Client: How does a nanobody grip a helical surface where leucines and a phenylalanine lie right beside charged side chains? My target is the Integrase SAM-like N-terminal domain-containing protein from Flavobacterium.

Target sequence: MENARTQGIQRNKLLRYRAVLETYLFYKTDDIPFTVVWRKYVYPKHFISKGTLYNIINTPINKQLKEIDNQISLFD

Starting nanobody: QVQLQESGGGLVQPGGSLRLSCAASGTTVSDSFLGWYRQAPGKERELVASIGFSGSTRYAESVEGRFTISRDNVKNTLYLQMNSLKPEDTAMYYCRDKTNGSWGQGTQVTVSS

Here is the predicted structure of the unmutated complex.
């Protein structure tokens, strides 16, 4: 069991990742390539590399957030 | 397993209003990145409106000021309020969960005099 500080750090990281994913999903269409969305919209707002964005979109963010939130609720 | 079911389409006169609904199961609308798309005959499917995880919204330029996307966490339902409807809004309307790529079956909106 991780302590509450470590769970809070991980939760905040996942929330930052979700904000990045939100930017990506707002602008990504079938007509706009991944690299263009990253260059025009994601990088100027979030300052992450293209590789980091690729990792973010392949991360099950909402699943991991729910897992952390379930652990927190056990200590209610 | 995400499932999306649209309803609320129909025939309406120009200048009229409709409210589309998309009932979701297998996901919570407040945790989802959701959108409405439309496809007119002979055209490609296009984004109409989307609502992100934070509740932030975006609209196609052609519908801005006339359409409103919203969600109801109690009913687990996505909405599209369509006002000042025009004949060019005639299309099959689909809801989509952009988080996982799921589509609804679609509901027809026809705007004619």
């Amino acid at each position: 069991m991780e302590n509450a500080r470590t769970q809070g750090i991980q939760r905040n990281k996942l929330l930052r990742y979700r904000a990045v994913l939100e930017t990506y999903l707002f602008y990504k269409t079938d007509d706009i390539p991944f690299t263009v969305v990253w260059r025009k919209y994601v990088y100027p707002k979030h300052f992450i590399s293209k590789g980091t964005l690729y990792n973010i979109i392949n991360t099950p963010i909402n699943k991991q957030l729910k897992e952390i939130d379930n652990q927190i609720s056990l200590f209610d | 397993q995400v499932q999306l079911q649209e309803s609320g389409g129909g025939l309406v006169q120009p200048g009229g209003s409709l409210r589309l609904s998309c009932a979701a199961s297998g996901t919570t609308v407040s945790d989802s990145f959701l959108g409405w798309y439309r496809q007119a005959p002979g055209k490609e499917r296009e984004l109409v409106a989307s609502i992100g995880f934070s509740g932030s919204t975006r609209y196609a330029e052609s519908v801005e000021g006339r359409f409103t996307i919203s969600r109801d966490n109690v009913k687990n339902t996505l909405y599209l309020q369509m006002n000042s409807l025009k004949p060019e809004d005639t299309a099959m309307y689909y809801c989509r969960d952009k988080t996982n790529g799921s589509w609804g079956q679609g509901t027809q909106v026809t705007v004619s005099s």

Consultant: It has to cover greasy groups while leaving polar ones a partner or access to water. Every structure and outcome here is computed, not measured. Numbering runs sequentially along each chain, without an antibody scheme.

In the binder's CDR1, F33 rests on target E22, L25 and F26, and the D31 backbone hydrogen-bonds to target N62. In CDR2, F53 covers target R18, L21, E22 and L25, while its backbone and both the backbone and hydroxyl of S54 bond to that glutamate. Binder S56 and R58 lie against target F26, with R58 also bonding to target Y27. In CDR3, K98 bonds to the backbone of target L25.

Client: So if I introduce D31R+F33G+R58L, does binding go down?

Consultant: Yes, predicted binding drops sharply, and no reliable pose emerges. Glycine removes the ring lying on the target helix, and leucine cannot replace arginine's hydrogen bond to target Y27. Either could matter, as could the charge reversal at binder position 31.

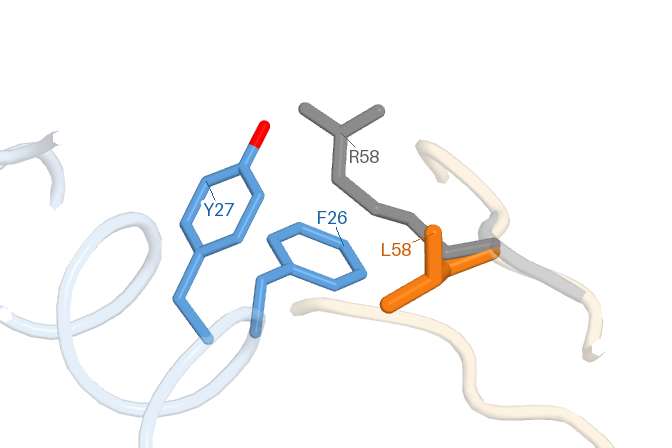
R58L is laid onto the starting pose near target F26 and Y27, with the old side chain gray, the new one orange and target residues blue. In every panel, a dashed line is a polar contact in that particular model; a bond that most other predictions lack is treated as absent in the text.

Client: What's F33M+S50I+K98Y likely to do to binding?

Consultant: Likely diminish it, according to the prediction. M33 keeps the ring's partners and I50 in CDR2 meets target F26 more fully, but Y98 only grazes target L25, losing lysine's hydrogen bond. Binder R58 also switches its bond from target Y27 to the F26 backbone. No single substitution can be blamed.

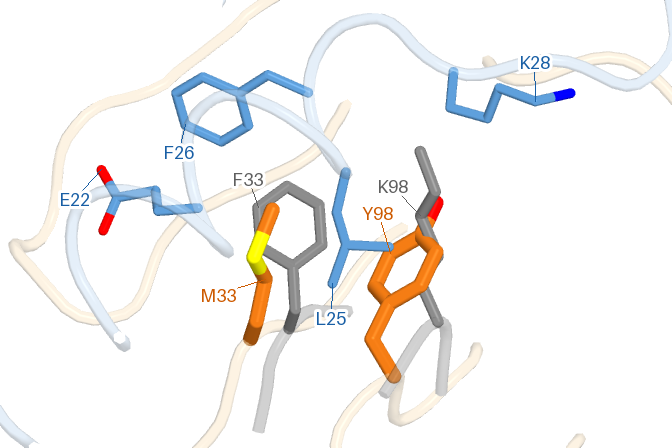
F33M and K98Y are shown with target E22, L25, F26 and K28.

Client: Would you expect S50G+S54P+G55E to destabilise the binder–target complex?

Consultant: Yes, the modelled complex is greatly destabilised, with no dependable arrangement. Proline lacks both the hydroxyl and the backbone NH that S54 offers target E22, and E55 may put a repelling charge near that same glutamate.

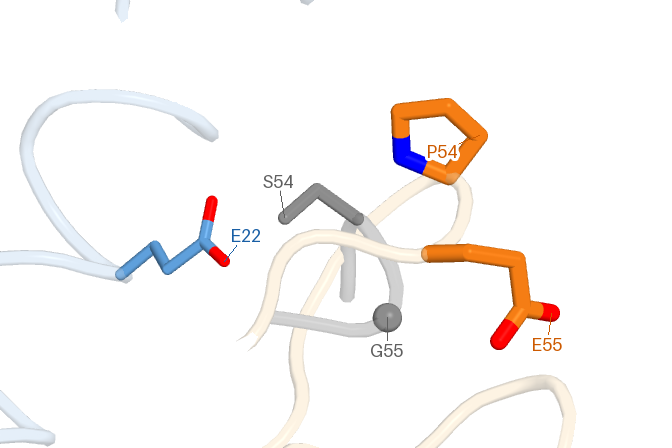
S54P and G55E are shown with target E22.

Client: Quick sanity check on D31L: gain, loss, or wash?

Consultant: A predicted loss. The backbone bond to target N62 survives, while binder R58 again trades target Y27 for the F26 backbone. These contacts don't clearly explain the result; perhaps this CDR1 position suits a polar side chain.

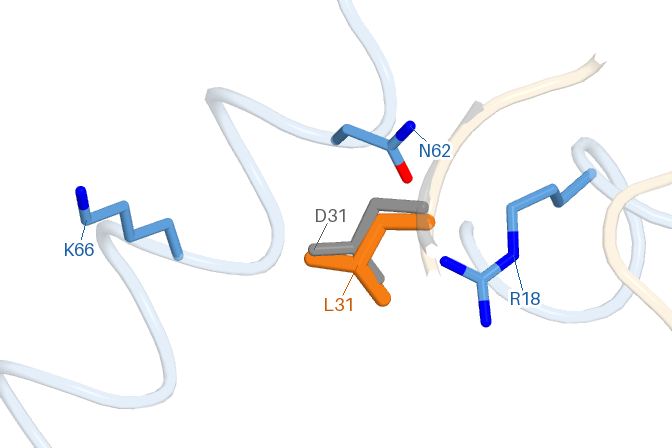
D31L is shown with target R18, N62 and K66.

Client: Would you expect S56I to loosen this binder's hold on the target?

Consultant: No, it tightens the predicted hold, and this mutant becomes the current lead. Serine leans only on target F26, whereas isoleucine reaches E22 too, plausibly filling the space along the helix better. Binder K98 also settles against target L25. The R58 switch recurs, so it doesn't separate gains from losses.

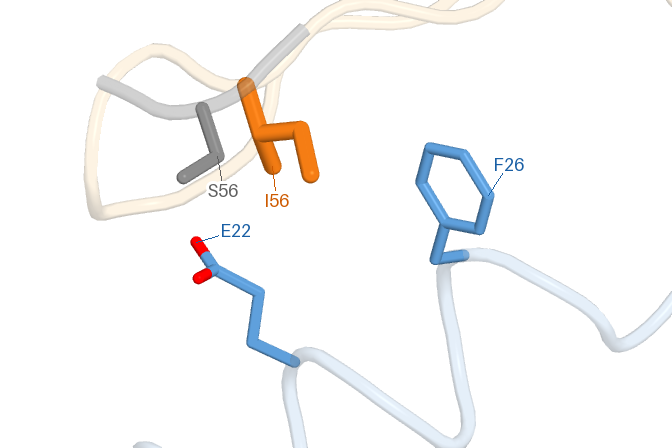
S56I is shown with target E22 and F26.

Client: So if I add F33Y+R58K+T99V to that lead, does binding go down?

Consultant: No, computed binding goes up, and all three join the current lead. Y33 stays on target E22 and L25 but leaves F26, while K58 keeps arginine's packing and backbone bond at target F26. V99 in CDR3 brushes target L21 as well as L25, and binder K98 loses its packing. Nothing here clearly accounts for the gain.

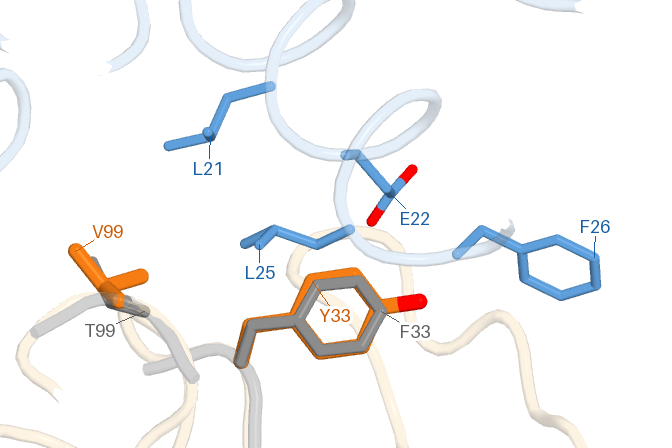
F33Y and T99V are shown with target L21, E22, L25 and F26.

Client: What's Y33D+F53L+S54Y likely to do to binding?

Consultant: It is predicted to diminish it severely, leaving no trustworthy pose. Two rings that cover the helix disappear, along with the serine hydroxyl bonded to target E22. Aspartate may also repel that glutamate.

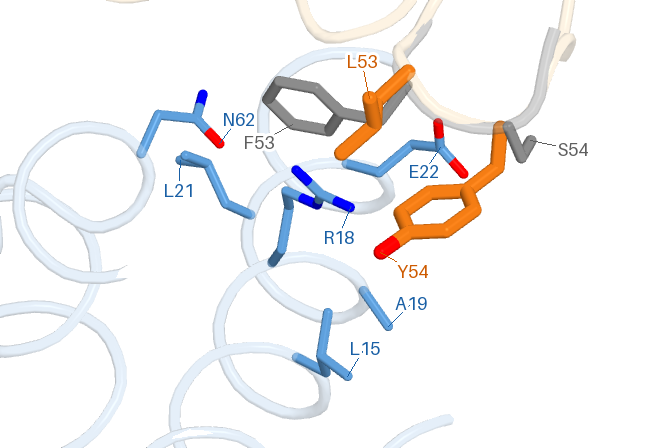
F53L and S54Y are laid onto the lead's pose near target L15, R18, A19, L21, E22 and N62.

Client: Would you expect Y33G alone to destabilise the complex?

Consultant: Yes, the predicted complex is far less stable. Tyrosine covers target E22 and L25, whereas glycine makes no lasting contact. A new salt bridge between binder D31 and target K66 doesn't compensate, which suggests that the ring's packing is central.

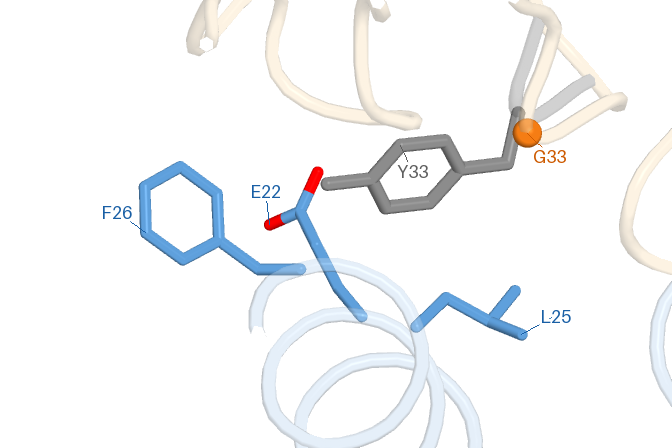
Y33G is shown with target E22, L25 and F26.

Client: Quick check on S32A+K98F+N100S: gain, loss, or wash?

Consultant: A predicted gain, so the current lead takes all three. F98 exchanges lysine's bond to the target L25 backbone for packing against that leucine, and binder Y33 gains a bond to the target F26 backbone. Binder positions 32 and 100 make no stable contact before or after, but could influence loop shape, so the credit stays undivided.

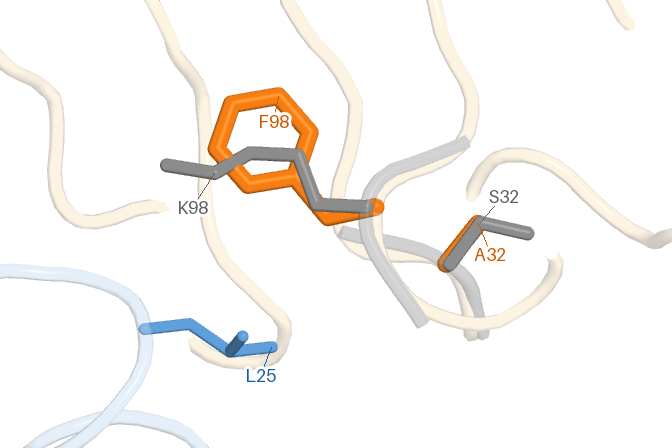
K98F and S32A are shown with target L25.

Client: Would you expect F53Y+I56L+F98W to loosen the hold?

Consultant: Yes, the modelled hold loosens greatly, conservative as these look. Y53 loses target L21 and L25, perhaps because its hydroxyl suits those leucines poorly. L56 loses target E22, and binder Y33 loses its backbone bond. W98 stays on target L25, and a new salt bridge from binder D31 to target R18 is no rescue.

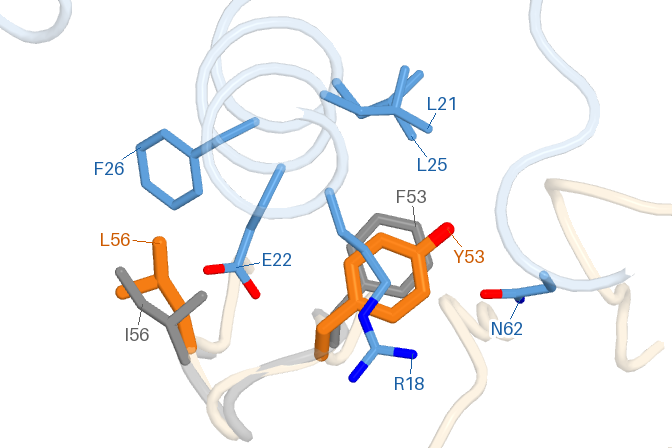
F53Y and I56L are shown with target R18, L21, E22, L25, F26 and N62.

Client: So if I introduce G55I, does binding go down?

Consultant: Yes, predicted binding drops steeply. Glycine only skims target E22 and isoleucine makes no persistent contact, so contacts explain little. The CDR2 turn may need a backbone shape that glycine adopts easily and a branched residue resists.

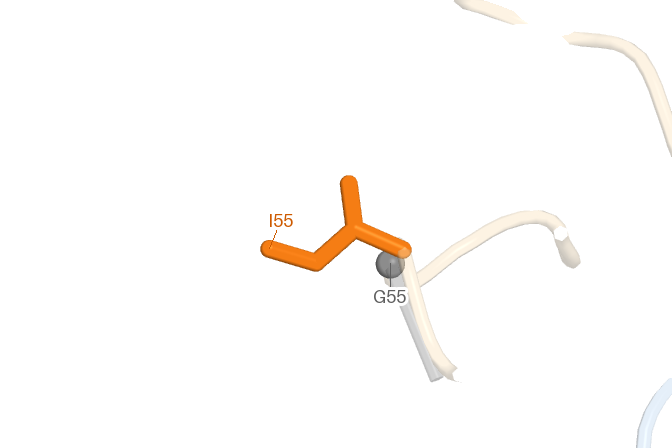
G55I is shown, with no target residue near enough to draw.

Client: What's D31Q+G52D+S54Y likely to do to binding?

Consultant: The expected result is much weaker binding, and no convincing pose appears. D52 introduces bulk and negative charge where glycine sits just beside target E22, while Y54 replaces a small hydrogen-bond partner of that glutamate. Crowding and repulsion are both plausible.

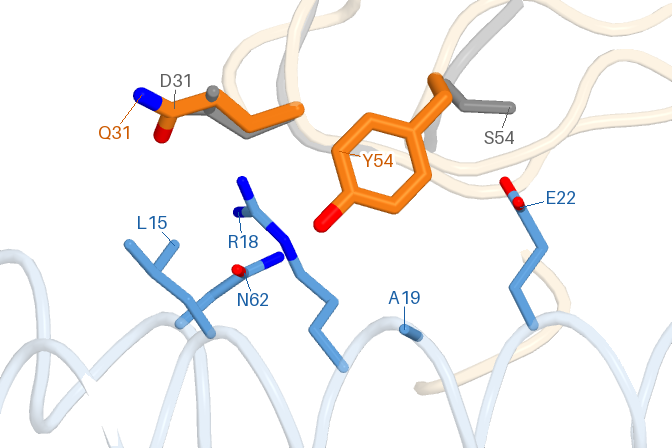
S54Y and D31Q are laid onto the lead's pose near target L15, R18, A19, E22 and N62.

Client: Would you expect F53S to destabilise the complex?

Consultant: Yes, it is predicted to be badly destabilised, with no reliable placement. Serine could still offer target E22 a backbone bond, but is too small to span target R18, L21, E22 and L25. That points to the ring's broad nonpolar surface as an anchor.

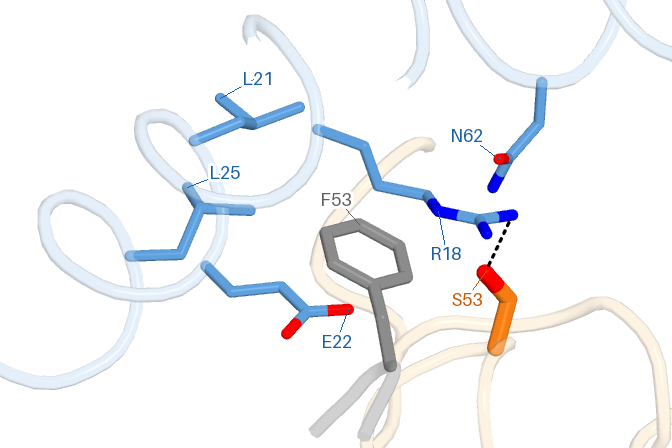
F53S is shown with target R18, L21, E22, L25 and N62.

Client: Sanity check on Y33N+K58M+F98I: gain, loss, or wash?

Consultant: A large computed loss, without a credible pose. Both rings at these positions leave target L25, and methionine cannot donate lysine's hydrogen bond to the target F26 backbone. Y33G makes position 33 a suspect, though this mutant doesn't isolate it.

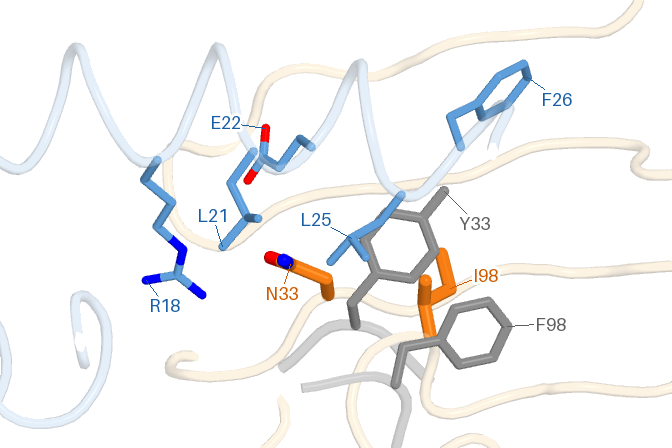
Y33N and F98I are shown with target R18, L21, E22, L25 and F26.

Client: Would you expect S54Y+I56L+F98M to loosen the hold?

Consultant: Yes, the predicted hold is much looser. Y54 bonds to target R18 and lies against R18 and E22, but gives up serine's hydrogen bonds to the glutamate. L56 retains only target F26, and M98 scarcely reaches target L25. The new contacts apparently don't repay those lost.

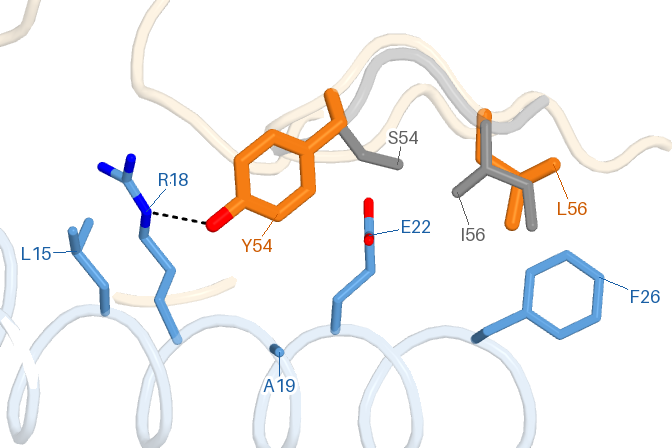
S54Y and I56L are shown with target L15, R18, A19, E22 and F26.

Client: If I introduce D31E+Y33Q+G52N, does binding go down?

Consultant: Yes, modelled binding drops a long way. E31 adds a salt bridge to target K66, Q33 and N52 both bond to target E22, and binder L47 and F98 meet target F26. However, Q33 leaves target L25 and F26, the S54 hydroxyl loses target E22, and I56 loses its packing. The new polar groups may displace a better-fitting arrangement.

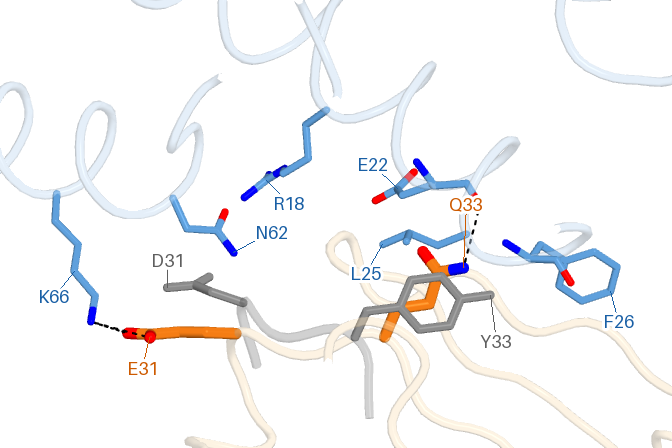
Y33Q and D31E are shown with target R18, E22, L25, F26, N62 and K66.

Client: What's F98E likely to do to binding?

Consultant: Likely nothing: predicted binding is about the same, and the current lead keeps F98. Glutamate also rests on target L25, presumably through its methylene groups, so this contact doesn't seem to require a ring.

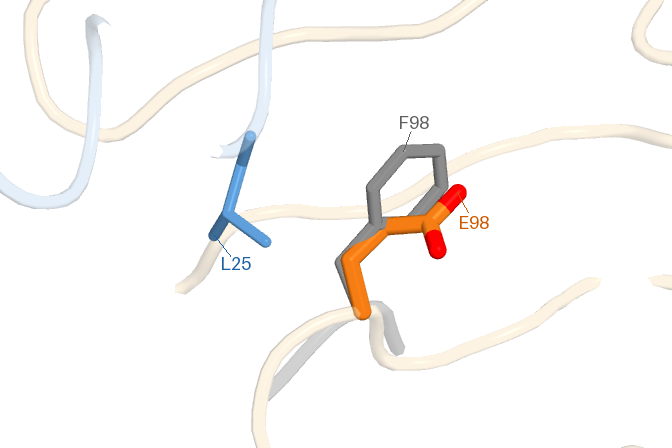
F98E is shown with target L25.

Client: Would you expect D31E alone to destabilise the complex?

Consultant: No, computed stability stays about level, and D31 remains. Both the negative charge and the backbone bond to target N62 are preserved. The damage from D31E+Y33Q+G52N therefore probably involves the other two substitutions.

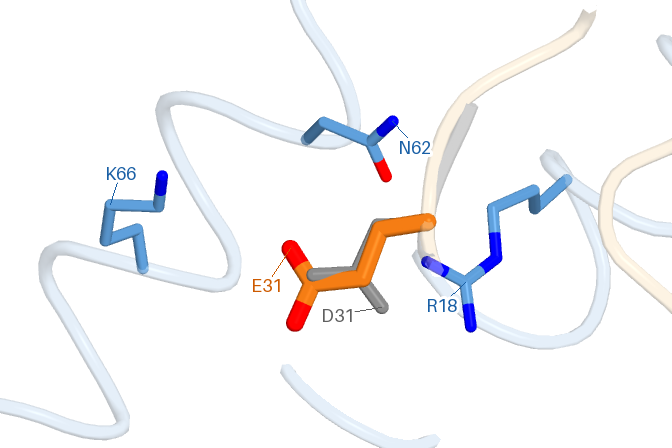
D31E is shown with target R18, N62 and K66.

Client: Quick check on T28D+S30E+I56P: gain, loss, or wash?

Consultant: A predicted wash, so the current lead stands. In CDR1, previously unengaged position 28 gains a salt bridge to target K66, while position 30 still has no regular partner. P56 keeps target E22 but loses F26. These effects may cancel, or each may be small.

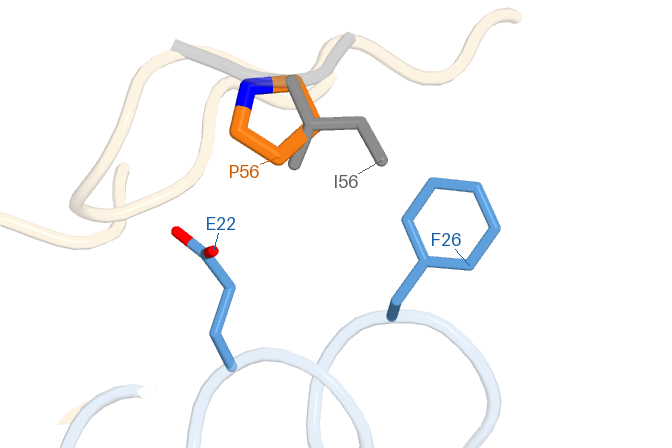
I56P is shown with target E22 and F26.

Client: Which design comes out best overall?

Consultant: The one carrying S56I, F33Y+R58K+T99V and S32A+K98F+N100S. Its predicted binding is far better than the start's, and its interface is modelled with confidence.

Final sequence: QVQLQESGGGLVQPGGSLRLSCAASGTTVSDAYLGWYRQAPGKERELVASIGFSGITKYAESVEGRFTISRDNVKNTLYLQMNSLKPEDTAMYYCRDFVSGSWGQGTQVTVSS

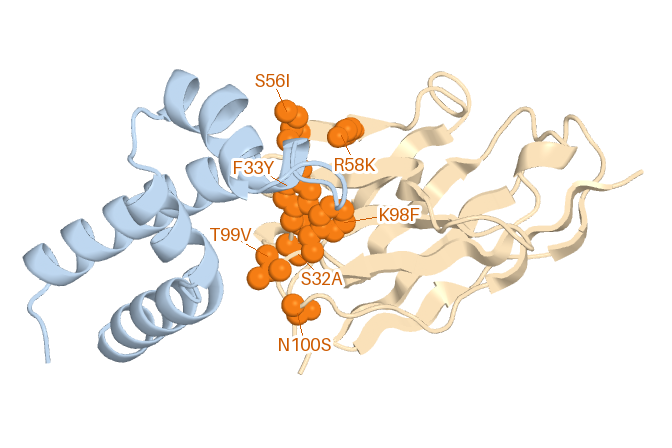
The whole final complex is shown with the target pale blue, the binder pale orange and side chains that differ from the start as orange spheres.

Client: So what does this target want from a binder?

Consultant: The predictions favor aromatic rings at binder positions 33 and 53, covering the helix around target E22 and L25. Tyrosine or phenylalanine serves at 33, while only phenylalanine fares well at 53. They also favor a compact CDR2 around target E22, with G52, S54 and G55 retained, although only 55 is changed alone. Isoleucine at 56 spans target E22 and F26 and gives the one gain traceable to a single substitution.

Around that core, the favored designs have lysine or arginine at 58 to bond with the target F26 backbone, an acidic residue at 31, and a side chain at 98 that reaches target L25, aromatic or not. The predictions argue against stripping either central ring, putting leucine at 31, or crowding target E22 with bulky or acidic groups in the CDR2 turn. They also discourage trading packing on the helix for an outlying salt bridge, an exchange that never improves these designs.